# Side-chain preferences of a minibinder against a SWIM-type domain-containing protein

The target is a SWIM-type domain-containing protein from Cytophagales, and the sequence used here may represent a single domain of it.

Target sequence: MHIDNFEQHIDTTIIERGFEYFEDDLVKDVEQVDQGEFNAIVTGNDNYEVYIRLDQDANIIEKDCNCPYDWGNTCKHEVALLFHIREHALHKQALSSIELRIMLDELSEEELRDFVFIALKKNHTLREDFTSKFG

Starting minibinder, 77 residues: SEEQLFVAEALKEYLKVRNFIKANVAEMSLEDAIKLALDFIEKMMKKAGGKEDREKFIIRLGESLVKRYVKFKKELQ

This is the structural model for those sequences.
Amino acid sequence: MHIDNFEQHIDTTIIERGFEYFEDDLVKDVEQVDQGEFNAIVTGNDNYEVYIRLDQDANIIEKDCNCPYDWGNTCKHEVALLFHIREHALHKQALSSIELRIMLDELSEEELRDFVFIALKKNHTLREDFTSKFG
Amino acid sequence: SEEQLFVAEALKEYLKVRNFIKANVAEMSLEDAIKLALDFIEKMMKKAGGKEDREKFIIRLGESLVKRYVKFKKELQ
Repeated sequence: MHIDNFEQHIDTTIIERGFEYFEDDLVKDVEQVDQGEFNAIVTGNDNYEVYIRLDQDANIIEKDCNCPYDWGNTCKHEVALLFHIREHALHKQALSSIELRIMLDELSEEELRDFVFIALKKNHTLREDFTSKFG
Repeated sequence: SEEQLFVAEALKEYLKVRNFIKANVAEMSLEDAIKLALDFIEKMMKKAGGKEDREKFIIRLGESLVKRYVKFKKELQ
């Protein structure tokens, strides 16, 4: 099941319901926790925690939802996040080098330091790379 | 299945029109939005093959395009 064709593998009623959740902006707090890994809250009768993981070829290799329905293959909350990822997340990562440089140049030294410090606290590998390069 | 492929195509086309409406809502009248919704319905009806469930789905999507215009217009104001 690929991010570009997941509709072909899921019951059409579930696809339609998941699309309604996506269209109504009920997919909230989307966080890309690593390359191809996404967490979100999908709001229905309750707030449901949804997780999707894609491989490097954008195949869906892992999905989970804490809703009561998820005893089957794919629930409407997972479908809602799949629509969100395909419409927004995959296109969002194509910042050009020049656009990124402009963003960095607009930050104050203090803003840069604060961001880097938080990033180094959160990411052990990045912290090791930083220490190796500048230490 | 053939139904899954139809649904996927209809939603892809719906999102193209919906995103066009969102990008142009400041300069778009309600009449313009209705015309876009009717054009979407006409295009997809040619692919529906006379199947009632498909036709109902297309009509609901077309109605949703107009509802999206109204929502985007209110957000602009």

The site is largely helical. It combines the target's aromatic F19, F22 and F83 with polar Q8 and T12 and many acidic residues, among them E16, E20, E23, D24, D25 and E87. The binder faces it with helices 1 and 3.

All structures are computed, as is each verdict on whether a change strengthens, weakens or maintains binding; nothing is measured. Each step makes one change to the incumbent, the best design so far, and is compared with it.

## The face of helix 1

The first step, L11F, is predicted to diminish binding greatly. In the starting design, binder L11 rests against the target's F19 and F83, whereas the variant cannot be placed reliably on the target. Phenylalanine is also hydrophobic, so the likely difficulty is the size or shape of its rigid ring.

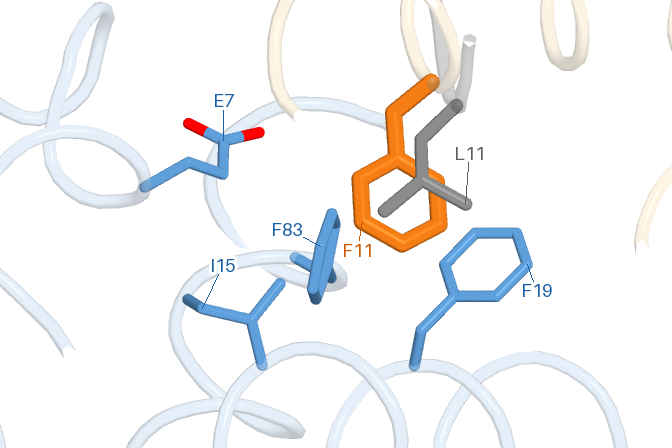
L11F beside target E7, I15, F19 and F83, with the old side chain in gray, the new one in orange and target residues in blue. These views use one predicted model apiece and draw its polar contacts as dashes; the description keeps to bonds found in a majority of the models.

L15R is also predicted to diminish binding sharply. Binder L15 lies against target F19, and with arginine in its place no dependable complex emerges. Although the site is rich in acids, a charged group may be poorly accommodated so near its aromatic patch.

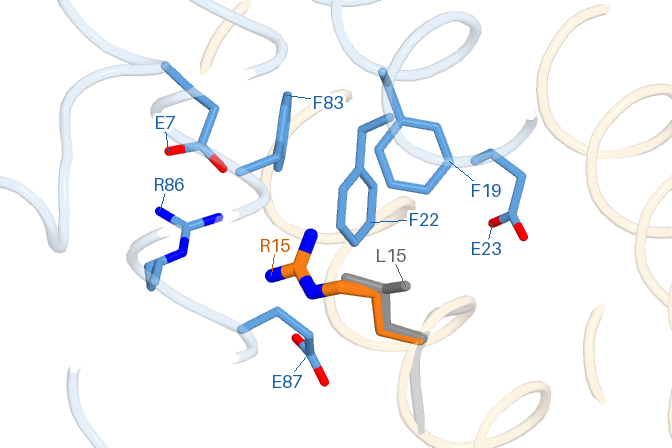
L15R, laid onto the earlier design's pose, among target residues including F19, F22, F83, R86 and E87.

The next change, R18N, is expected to diminish binding. Binder R18 lies along target E23 and forms a salt bridge with it, while the variant's placement is uncertain. Asparagine is shorter and neutral, so it probably lacks the reach as well as the charge that this carboxylate favors.

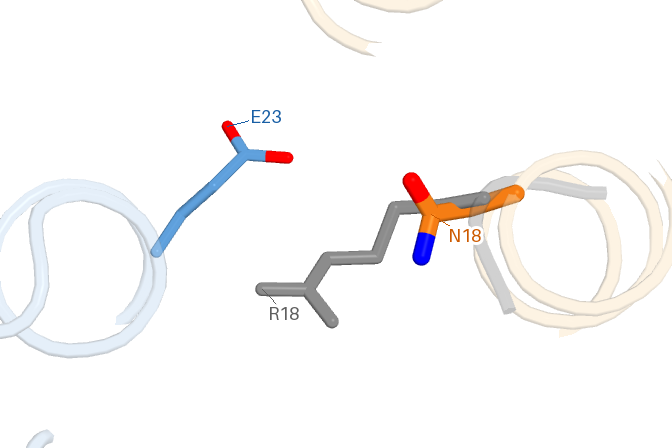
R18N beside target E23.

With L5T, predicted binding is essentially unchanged. The binder's leucine touches target Q8, and threonine hydrogen-bonds to that residue instead. Elsewhere, binder N19 loses its hydrogen bond to target E87. The exchange brings no evident advantage, and leucine is retained.

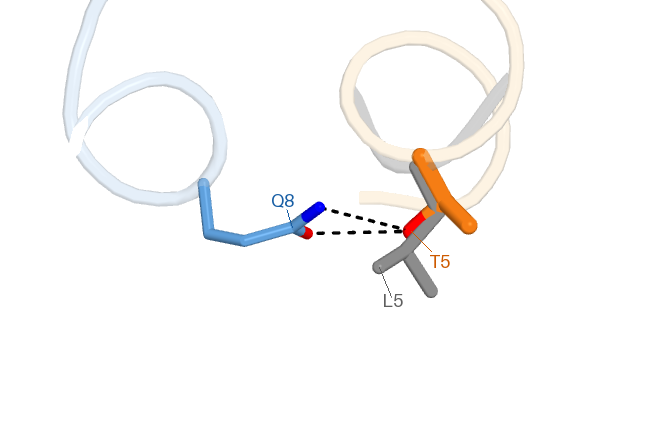
L5T beside target Q8.

L15A is predicted to diminish binding. Alanine cuts the side chain that meets target F19 back to a methyl group, and the model no longer settles on a trustworthy arrangement. Together with the arginine result, this suggests that position 15 benefits from nonpolar bulk. The starting design remains the incumbent.

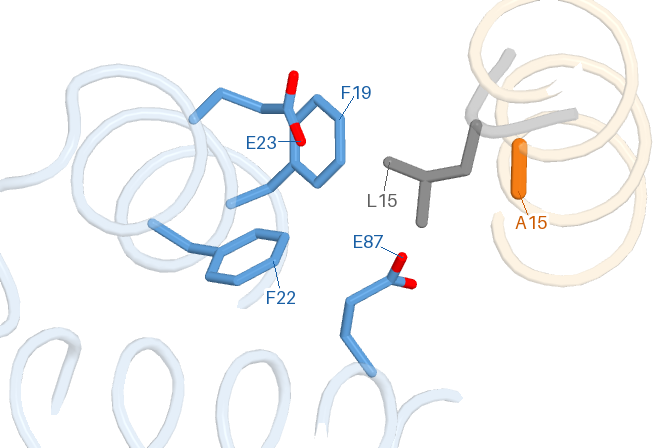
L15A with target F19, F22, E23 and E87.

## Along helix 3

S64Y is predicted to boost binding greatly. Binder S64 has no consistent contact with the target, whereas tyrosine lies against target E20, E23 and D24 and hydrogen-bonds to D24. A plausible reading is that the ring spans a gap to cover the carbon stems of these acids, while its hydroxyl supplies a partner for a carboxylate.

The surrounding contacts shift too. Binder R60 moves its salt bridge from target E16 to E20, binder K67 pairs with target D24, and binder L61 meets target F19. Binder A8 and L15 lose their packing against target E7 and F19, respectively. The S64Y design becomes the incumbent.

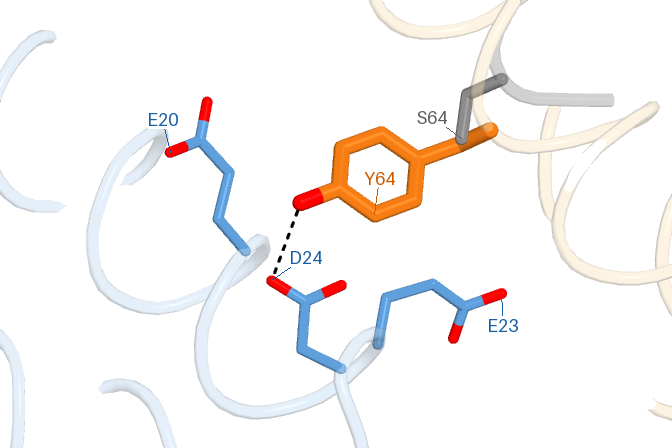
S64Y with target E20, E23 and D24.

At the same position, Y64R is predicted to diminish binding. Arginine still touches target E20 and E23 and forms salt bridges with E23 and D24, but it lacks the tyrosine's packing against D24, and the surrounding shifts of the previous step are reversed. Complementary charge apparently cannot replace the fit of the ring, even among acids, so Y64 stays.

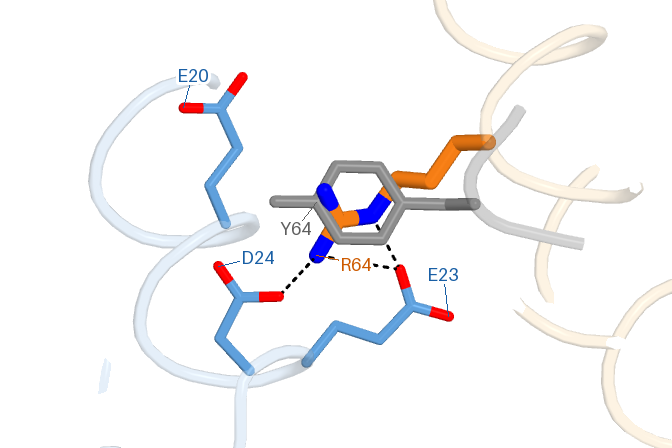
Y64R with target E20, E23 and D24.

I58T leaves computed binding about where it was. Neither isoleucine nor threonine engages the target consistently at this position, which probably explains the indifference. The change is not carried forward.

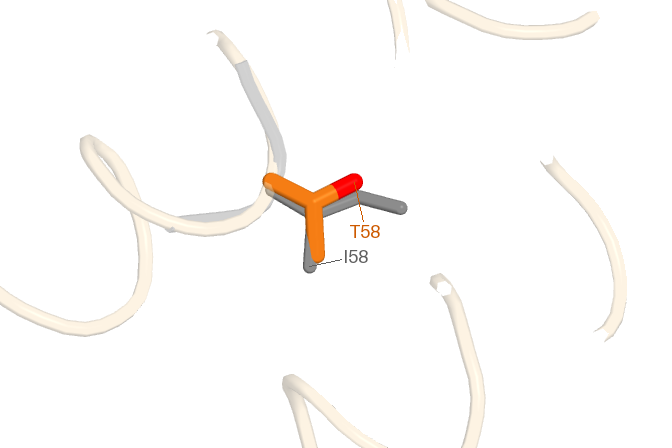
I58T, with no target residue near enough to be drawn.

## The amino-terminal end of helix 1

L5Y is predicted to make little difference to binding. Where the binder's leucine rests on target Q8, tyrosine only grazes it. Since leucine, threonine and tyrosine fare similarly, this contact seems to contribute little, and L5 is kept.

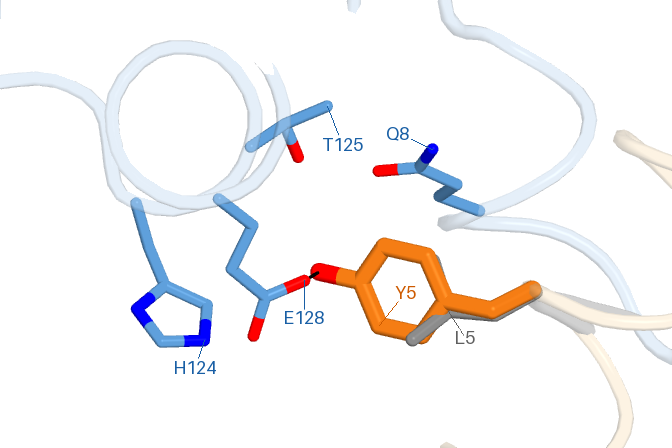
L5Y near target Q8, with the old binder laid onto the new pose.

Its neighbor's change, Q4Y, is expected to diminish binding. Binder Q4 hydrogen-bonds to the target backbone at Q8 and I10 and sits against Q8 and T12; tyrosine keeps only the packing with Q8. Binder L5 also loses target Q8, although binder L15 regains target F19 and binder R18 gains a salt bridge with target E87. The glutamine amide appears to provide a backbone anchor that these gains do not replace.

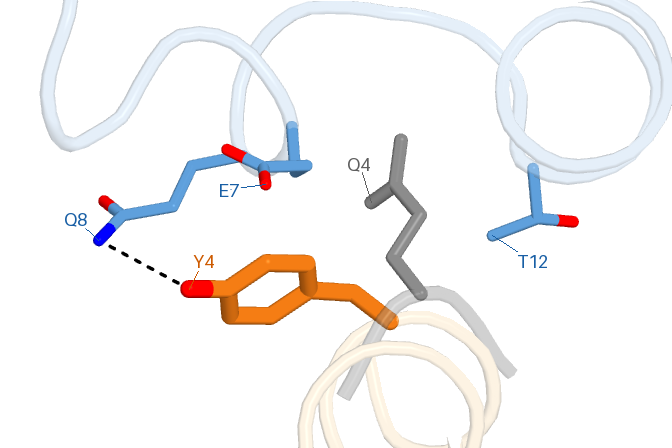
Q4Y with target E7, Q8 and T12, the old binder laid onto the new pose.

E3W is predicted to diminish binding severely. Binder E3 scarcely reaches target T12, whereas tryptophan both lies against it and hydrogen-bonds to it. These contacts do not explain the result, and they show that added contact need not make a better design.

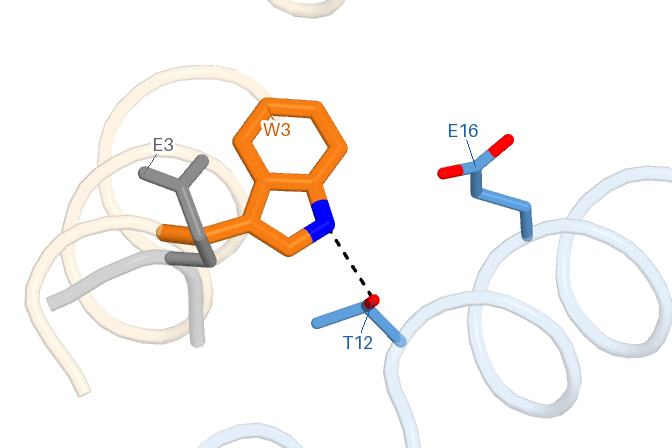
E3W near target T12 and E16.

## Around the target's F19

Tried again, now alongside Y64, L11F is predicted to diminish binding greatly. This time the complex can be modelled: the ring keeps leucine's contacts with target F19 and F83 and also reaches E7 and I15. The longer list of neighbors may reflect crowding, though the contacts alone do not establish this.

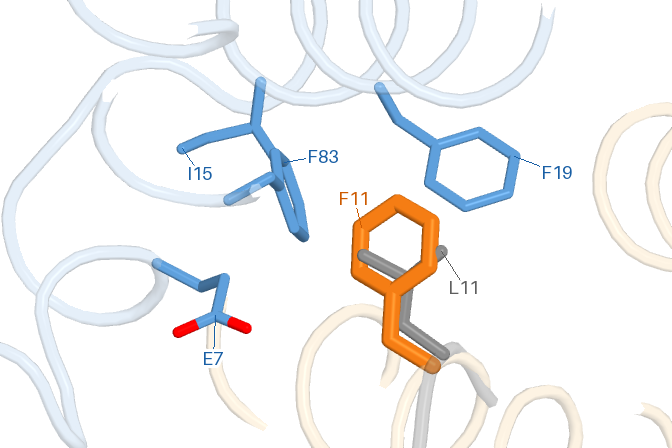
L11F in the Y64 design, with target E7, I15, F19 and F83.

L11K, too, is expected to diminish binding markedly. Leucine's packing against target F19 and F83 gives way to a complex of uncertain geometry. Burying lysine's charge against these rings would probably be costly. Taken with L11F, the result suggests that position 11 is selective for both shape and hydrophobicity.

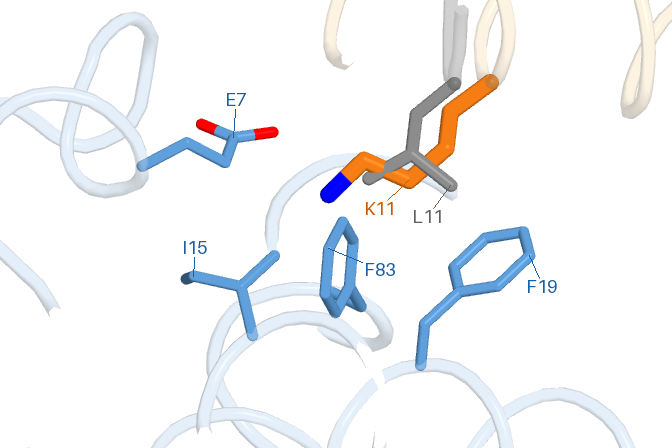
L11K with target E7, I15, F19 and F83.

For Y14N, the prediction is greatly diminished binding. Binder Y14 lies against target F19 and E23 and hydrogen-bonds to E23, linking the aromatic and acidic parts of the site. The variant has no reliable binding mode. Asparagine can form hydrogen bonds, but it is presumably too small to serve both roles.

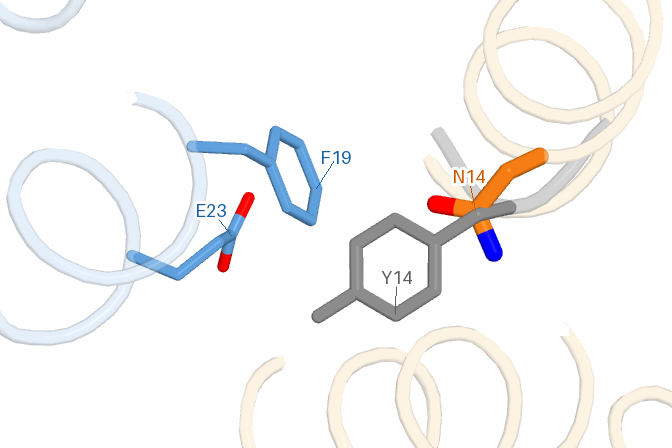
Y14N with target F19 and E23.

On helix 3, L61D is predicted to diminish binding steeply. Binder L61 contacts target F19 in the incumbent, while the aspartate variant cannot be positioned with confidence. The change removes nonpolar surface and brings a negative charge toward an acidic site, and either effect could contribute. The incumbent still carries S64Y alone.

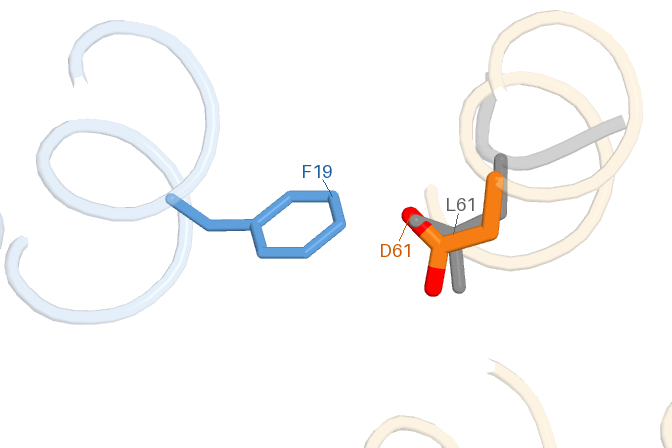
L61D beside target F19.

L15F is predicted to boost binding greatly. The incumbent's L15 only brushes target F19 and E87, whereas phenylalanine settles against F19, F22, F83 and E87. Binder L11 additionally meets target E7, and binder Y64 meets target F19. The ring seems to fill space in the aromatic patch that leucine leaves open, consistent with the earlier losses for small alanine and charged arginine. Thus the same substitution has opposite predicted effects at positions 11 and 15, about one helical turn apart. L15F/S64Y becomes the incumbent.

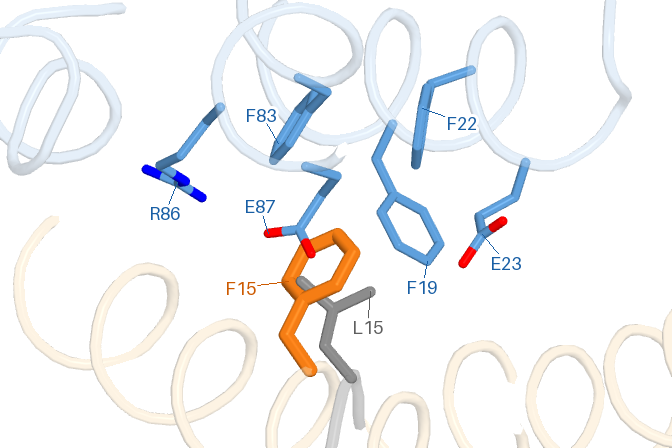
L15F with target F19, F22, E23, F83, R86 and E87.

## The acidic rim

R18H is expected to diminish binding. Binder R18 now lies against target F22 and E23 and retains its salt bridge with E23, which histidine hardly reaches. Binder N19 recovers its hydrogen bond to target E87, evidently without compensating. As with asparagine, a shorter and largely uncharged side chain seems a poor substitute, and arginine stays.

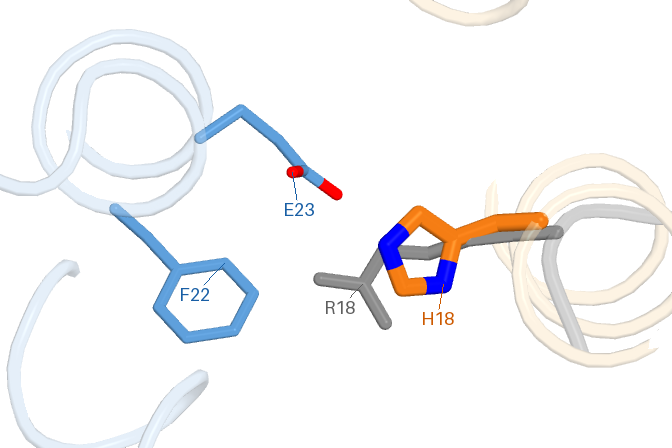
R18H with target F22 and E23.

F57L is predicted to preserve binding at about the same level. Leucine rests against target E16 as phenylalanine does, while binder N19 gains a hydrogen bond to target E87 and binder L11 loses contact with target E7. An aromatic ring appears unnecessary here, but the change offers no clear gain and is not adopted.

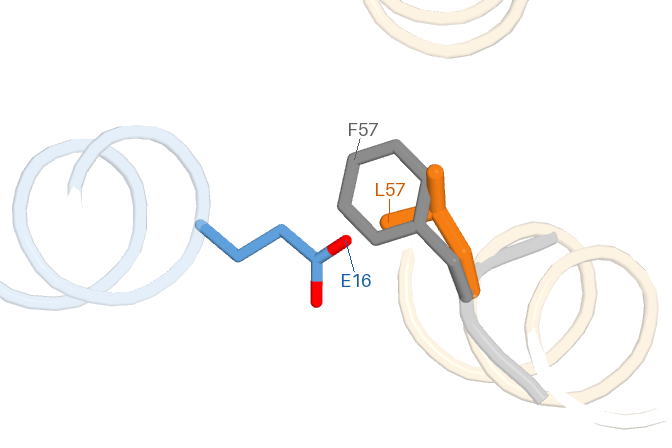
F57L beside target E16.

## The interface as a whole

The best design overall is L15F/S64Y. Its interface is modelled with confidence, and it is predicted to bind far better than the starting design.

Final sequence: SEEQLFVAEALKEYFKVRNFIKANVAEMSLEDAIKLALDFIEKMMKKAGGKEDREKFIIRLGEYLVKRYVKFKKELQ

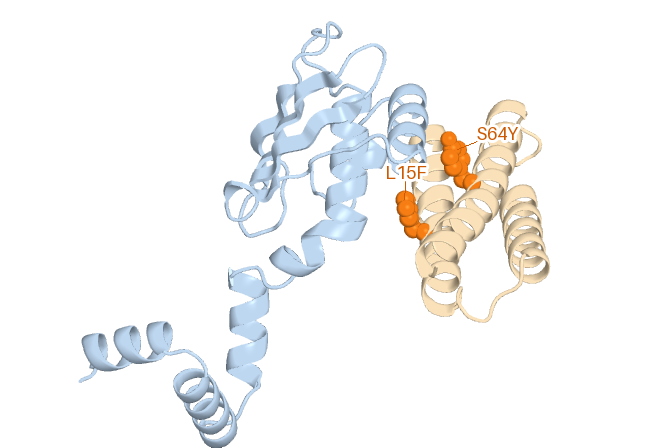
The final complex, with the target in pale blue, the binder in pale orange and the changed side chains, F15 and Y64, as orange spheres.

The predictions favor a closely fitted nonpolar surface over the target's F19, F22 and F83. On the binder, this means leucine at 11 and 61, phenylalanine at 15, and a tyrosine at 14 that also hydrogen-bonds to target E23. They disfavor the charged residues tried at 11, 15 and 61, smaller side chains at 14 and 15, and phenylalanine at 11.

Toward the target's acids, the predictions favor tyrosine at binder position 64 over serine or arginine, and a long, positive arginine at 18 over asparagine or histidine. Binder R60, K67, R68 and K71 add modelled salt bridges, although no step tests them directly. Near the binder's amino terminus, glutamine at 4 is favored, probably for its hydrogen bonding to the target backbone, while tyrosine there and tryptophan at 3 are best avoided. Positions 5, 57 and 58 are predicted to tolerate the substitutions tried.